# Fitting a nanobody to an OmpR/PhoB-type domain

The target was an OmpR/PhoB-type domain-containing protein from a Chloroflexota bacterium, possibly a single domain of it. The site was largely helical, mixing charged side chains with a hydrophobic patch of valine and tryptophan.

Target sequence: MAKRKTPQTRRKRKAKRLQAGGISLDLENRCVTKGKVTVRLTPKECALLQTFMKNGGAVLTRKFLMKEVWDTDWTEDTRTLDVHVRWLREKIEDNPSKPVYLRTVRGVGYRFEVPG

Starting nanobody: QVQLAESGGGLVQPGGSLRLSCSASGGDFDNMDFGWYRQAPGKQRELVASIADARLNETNYADSVKGRFTISRDNVEKRVYLEMNNLKPEDTAVYYCNAISREGQYWGQGTQVTVSS

Co-folded model of the target and the binder:
Amino acid sequence: MAKRKTPQTRRKRKAKRLQAGGISLDLENRCVTKGKVTVRLTPKECALLQTFMKNGGAVLTRKFLMKEVWDTDWTEDTRTLDVHVRWLREKIEDNPSKPVYLRTVRGVGYRFEVPG
Amino acid sequence: QVQLAESGGGLVQPGGSLRLSCSASGGDFDNMDFGWYRQAPGKQRELVASIADARLNETNYADSVKGRFTISRDNVEKRVYLEMNNLKPEDTAVYYCNAISREGQYWGQGTQVTVSS
């Protein structure tokens, strides 16, 4: 007598999301939603935005961001950070030249804030 | 997949001029940020000049080269230039073209610039 095989149950994990001030970051699919618009992020853009959103309100130094996202202690040149912040602003700011989420802290680094 | 090739280096007397060229292939040139770096023997590689993607009109220079060097890009020919004027012995170095794209960061193999009498 053959024993009836139990159906295979597929385990599904919830997509990890971060939300702040009308911005929703989907870490599994690497996309960000603001209002009705969803855009894809590169792995570095996603990691950078995640780092900012996890540390909302805190001033993050260039050294910290380079280590956290690029895994490097070499901070004589942090230009790739500045370029990626610019690219993130293009995706999440209403006006990238007048950012309200991703703000520069001159001489130190950057800060993520929820406007209003 | 981005490939960068530098040219235009050489030997020049103090006060002289050189024009470095970097050809770029295999990427989305208009959406890349470019830079020129240099490395003298025994020193760390340093940024000399950078130029933003084609949409922005933004350049930056190291203090040591401001007023003497000019970075530019030709988006039709897919080239980046460094015009170097009033060259000094301390400008002697290997000069590297650099590109930052959304896929990664890329380097050329370098071109030697020697400023000597």

Every structure and binding change here was computed, not observed in an experiment. Numbering runs sequentially along each chain, without an antibody scheme. Each mutant was made from, and compared with, the current lead, meaning the best nanobody so far.

## CDR3, CDR1 and the surface around the target's R79

In terms of predicted binding, N98M + R102I in CDR3 was a large step backward from the starting design. The binder's N98 had hydrogen-bonded to the target's R79, while R102 had formed salt bridges with the target's E45 and E90. The mutant could not be placed reliably, plausibly because hydrophobic side chains cannot supply those interactions.

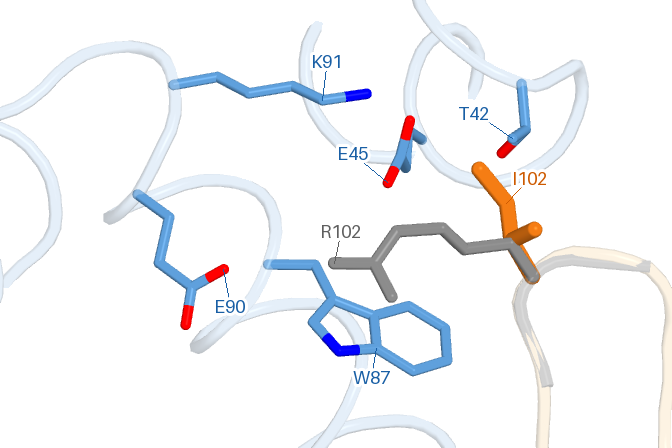
R102I laid onto the starting pose, with the old side chain gray, the new one orange and target residues T42, E45, W87, E90 and K91 blue. Each close-up shows one of several predicted models, with close polar atoms joined by dashes; the discussion ignores those that don't recur across predictions.

Next came G35A in CDR1, which neither raised nor lowered the expected affinity. The added methyl group rested against the target's R79, which glycine had only grazed, but the mutation was not kept.

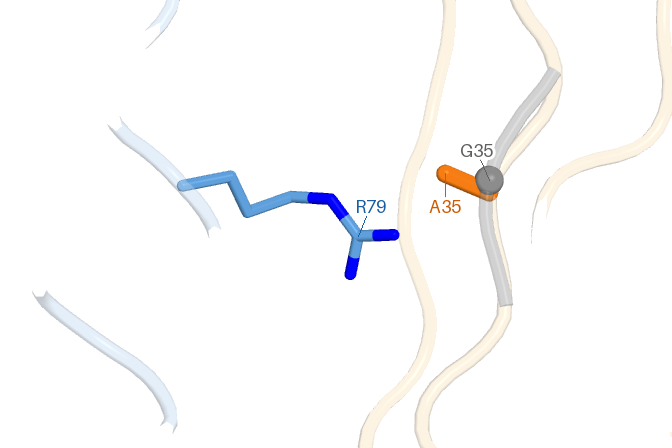
G35A beside the target's R79.

A change spanning CDR1 and CDR2, D33H + S50R, greatly weakened modelled binding. The binder's D33 had formed a salt bridge with the target's R86, and S50 had sat against the target's R79. No dependable pose emerged. Removing an acid and adding a bulky positive charge probably suited these arginines poorly.

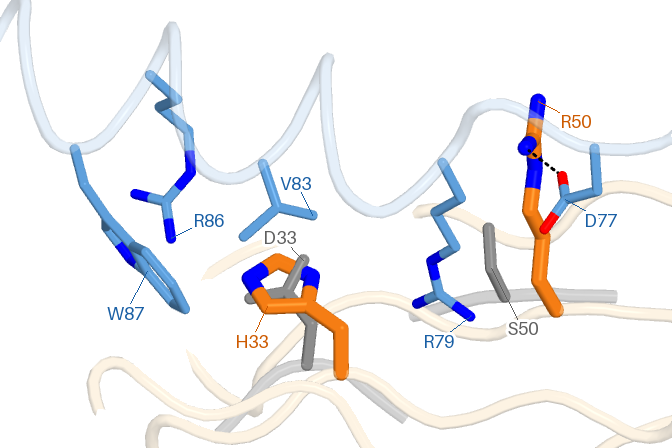
D33H + S50R with target residues D77, R79, V83, R86 and W87.

The I100W mutant looked like a worse binder than the current lead in the prediction. This CDR3 isoleucine had nestled among the target's R79, T80, V83 and W87. Tryptophan may have been too large for the space, though its placement was uncertain.

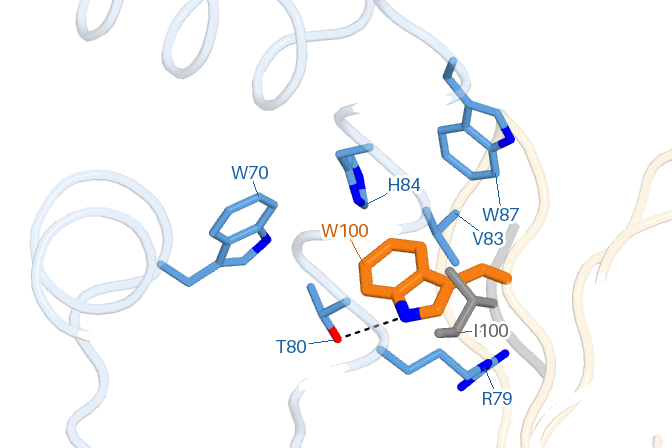
I100W among target residues R79, T80, V83, H84 and W87.

For computed binding, S101L + R102Y was a major setback. The binder's S101 had merely brushed the target's W87, whereas replacing R102 again removed the charge paired with the target's glutamates. That was a likely cause, but there was no trustworthy pose to check it against.

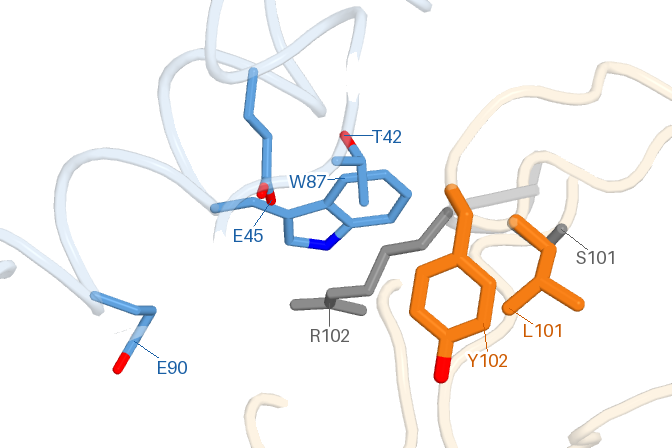
S101L + R102Y with target residues T42, E45, W87 and E90.

## The loops facing the target's R86, W87 and E90

With D53I + N57G in CDR2, predicted affinity fell sharply. The binder's D53 had paired with the target's R86, while N57 had no lasting contact. The mutant's binding position was unresolved, and either the lost charge or a more flexible loop could have contributed.

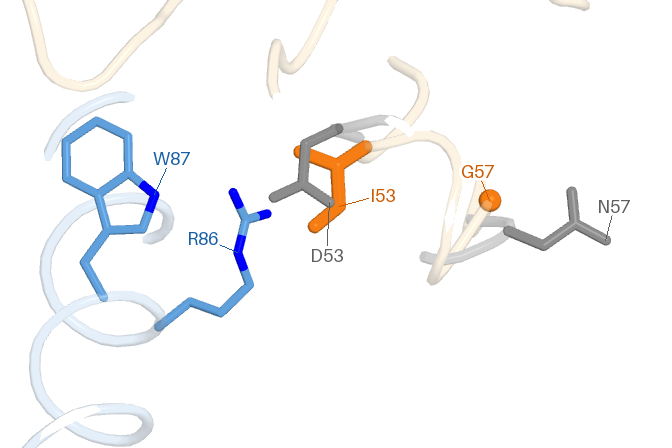
D53I + N57G near the target's R86 and W87.

A CDR2 and CDR3 combination, L56S + R102W, weakened predicted binding. Serine gave up leucine's packing against the target's R86. Tryptophan lay against the target's T42 and P43 but lacked arginine's salt bridges. The target's W87 also lost its packing with binder positions 100 and 102, and a new hydrogen bond from the binder's D53 apparently did not compensate.

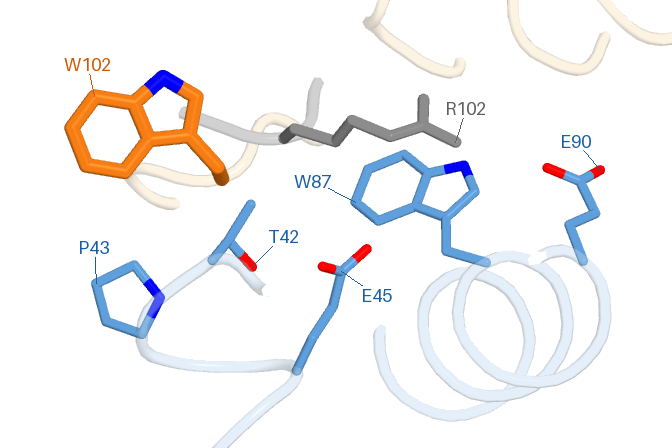
R102W with target residues T42, P43, E45, W87 and E90.

The R55N mutant looked neither better nor worse than the current lead in modelled binding. It lost a salt bridge to the target's E90, which suggested that this pairing was dispensable, perhaps because the binder's R102 also engaged that glutamate. The starting design stayed in place.

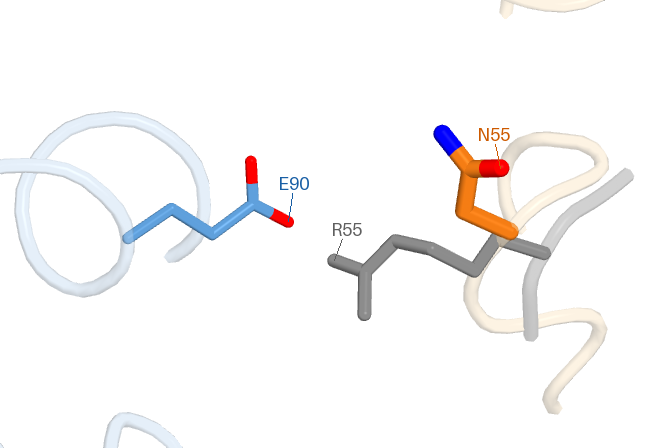
R55N beside the target's E90.

In terms of predicted binding, D33Y + L56Y was an improvement, and it became the current lead. The binder's Y33 kept the packing against the target's V83, reached W87 and hydrogen-bonded to R86, plausibly because tyrosine offers both a broad ring and a polar tip. Y56 lay against the target's R86, as leucine had. That arginine gained a salt bridge with the binder's E58 and lost those with D33 and D53, while the binder's R102 added a backbone hydrogen bond to the target's T42. Neither tyrosine was tested alone.

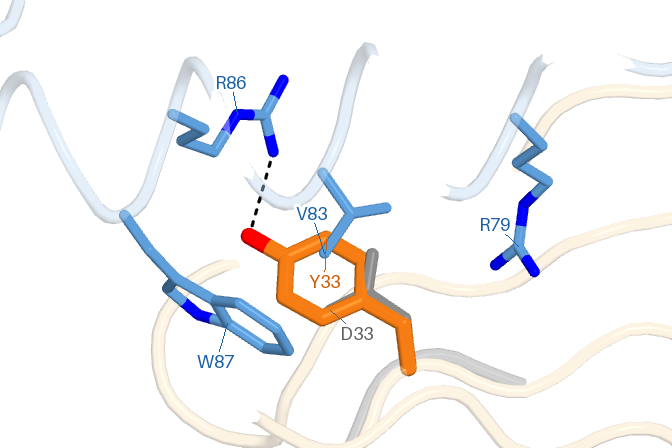
D33Y with target residues R79, V83, R86 and W87.

Then came D53E + Y56L, which left expected affinity about level with the new lead. The longer E53 hydrogen-bonded to the target's W87 but approached the like-charged E90, while leucine made little contact with the target's R86. These effects may have cancelled, and the pair was set aside.

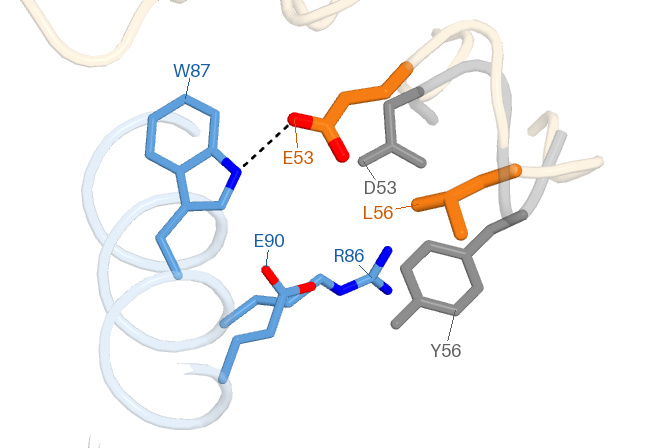
D53E + Y56L with target residues R86, W87 and E90.

A double arginine replacement, R55N + R102I, severely weakened computed binding. The salt bridges to the target's E45 and E90 disappeared, and isoleucine packed against the target's T42 without retaining the W87 contact. Since R55N alone had been tolerated in the starting design, R102I was the likelier cause, although losing both charges may have compounded the cost.

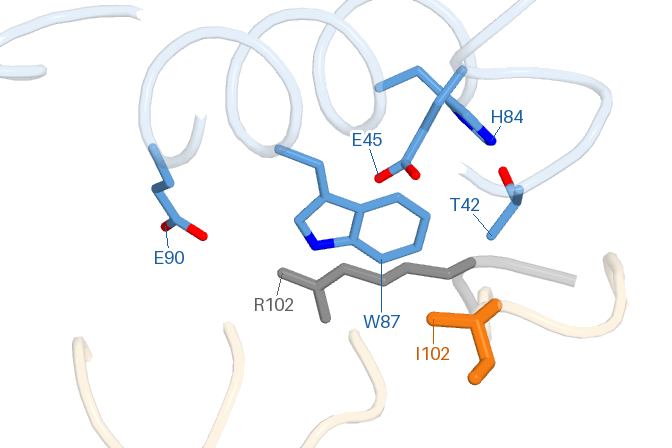
R102I among target residues T42, E45, H84, W87 and E90.

The S50A + Y56L mutant was predicted to bind about as well as the current lead and was not adopted. Alanine only skimmed the target's R79, leucine still packed against R86, and the binder's R102 lost its backbone hydrogen bond to the target's T42. Leucine had now returned to position 56 twice without a clear penalty, hinting that Y33 mattered more than Y56.

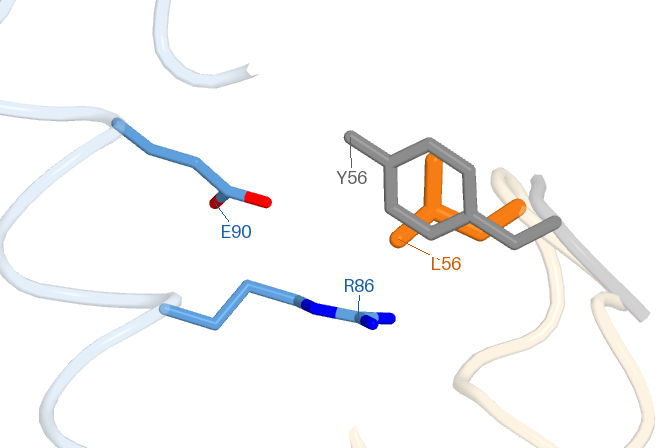
Y56L beside the target's R86 and E90.

## Side chains and backbone along the target's R79 to W87

For modelled binding, S101A in CDR3 was a step forward, and it joined the current lead. Serine had grazed the target's H84 and W87, and alanine grazed only W87. Elsewhere, the binder's R102 lost its backbone hydrogen bond to the target's T42, and the binder's D53 came near the like-charged E90. These contacts did not explain the gain.

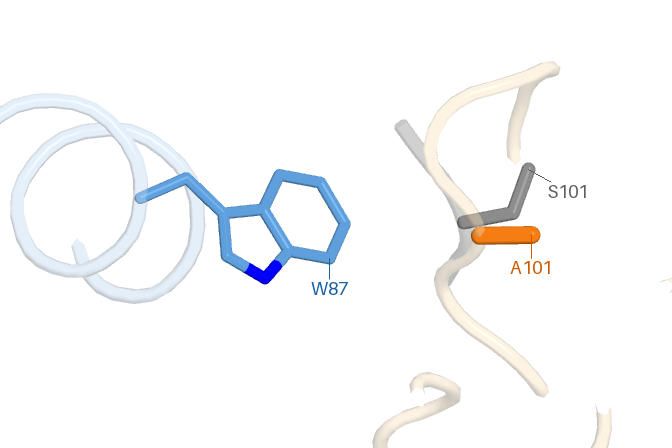
S101A next to the target's W87.

With A52F in CDR2, predicted affinity dropped. Phenylalanine pressed against the target's R86, which alanine had hardly reached, but that arginine lost its packing with the binder's Y56 and its salt bridge with E58. The ring seemed to displace more useful partners.

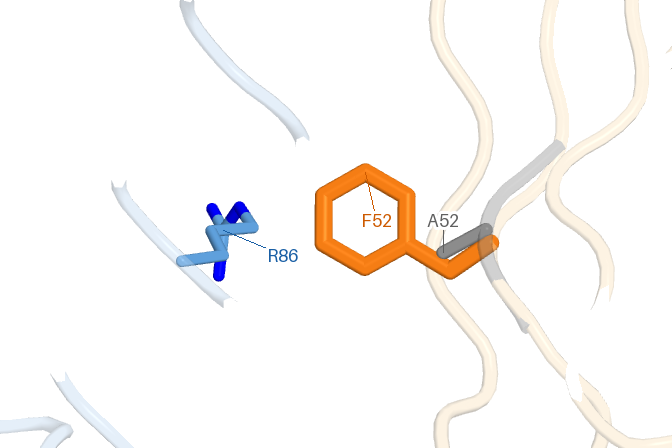
A52F beside the target's R86.

A CDR1 and CDR2 pair, F34Q + I51S, weakened expected binding. Position 34 kept its backbone hydrogen bond to the target's R79 and position 51 gained one, so the contacts offered no clear reason. Making both hydrophobic residues polar may have disturbed the nanobody's own packing.

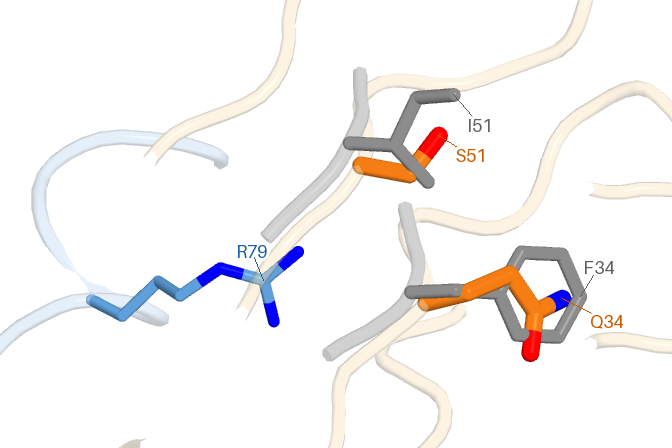
F34Q + I51S around the target's R79.

The N31G + S50G mutant looked like a better binder in the prediction and became the current lead. Position 31 still only brushed the target's W87, while G50 made less contact with the target's R79 than serine had. That arginine gained a backbone hydrogen bond with the binder's I51 and lost its bond to N98, and the binder's framework Q44 met the target's E76. Extra room may have let R79 settle differently, but neither glycine was tested separately.

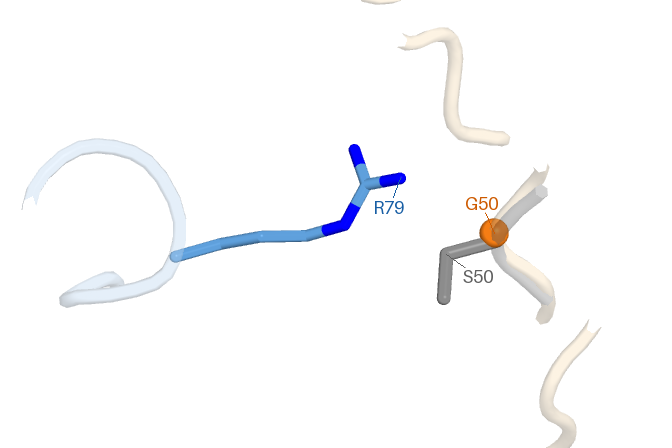
S50G beside the target's R79.

## The whole interface

The best design carried N31G + D33Y + S50G + L56Y + S101A and was predicted to bind far better than the start, with a confidently modelled interface.

Final nanobody: QVQLAESGGGLVQPGGSLRLSCSASGGDFDGMYFGWYRQAPGKQRELVAGIADARYNETNYADSVKGRFTISRDNVEKRVYLEMNNLKPEDTAVYYCNAIAREGQYWGQGTQVTVSS

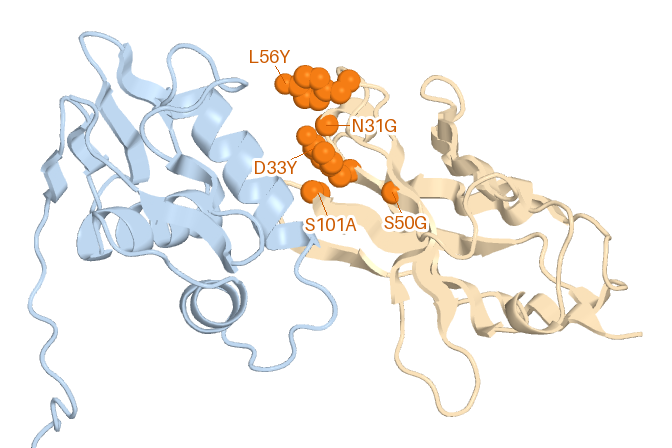
The final complex, with the target pale blue, the binder pale orange and side chains that differ from the start as orange spheres.

The predictions favored a binder that covered the target's V83 and W87 with tyrosine at position 33 and isoleucine at 100, while arginine at 102 paired with the target's E45 and E90. Around the target's R86, they favored an acid at binder position 58, tyrosine or leucine at 56, and a small residue at 52. Near the target's R79, they favored a small residue at 50, alongside packing from L47 and backbone hydrogen bonds from F34 and I51. The binder's Y37, never varied, held the target's D77. Alanine was preferred to serine at 101, for reasons that remained unclear.

The predictions argued against replacing the binder's R102, since every mutant lacking it fared worse, although each also carried another mutation. They also discouraged large aromatic rings at 52 or 100 and, less certainly, arginine at 50 or polar replacements for F34 and I51 together.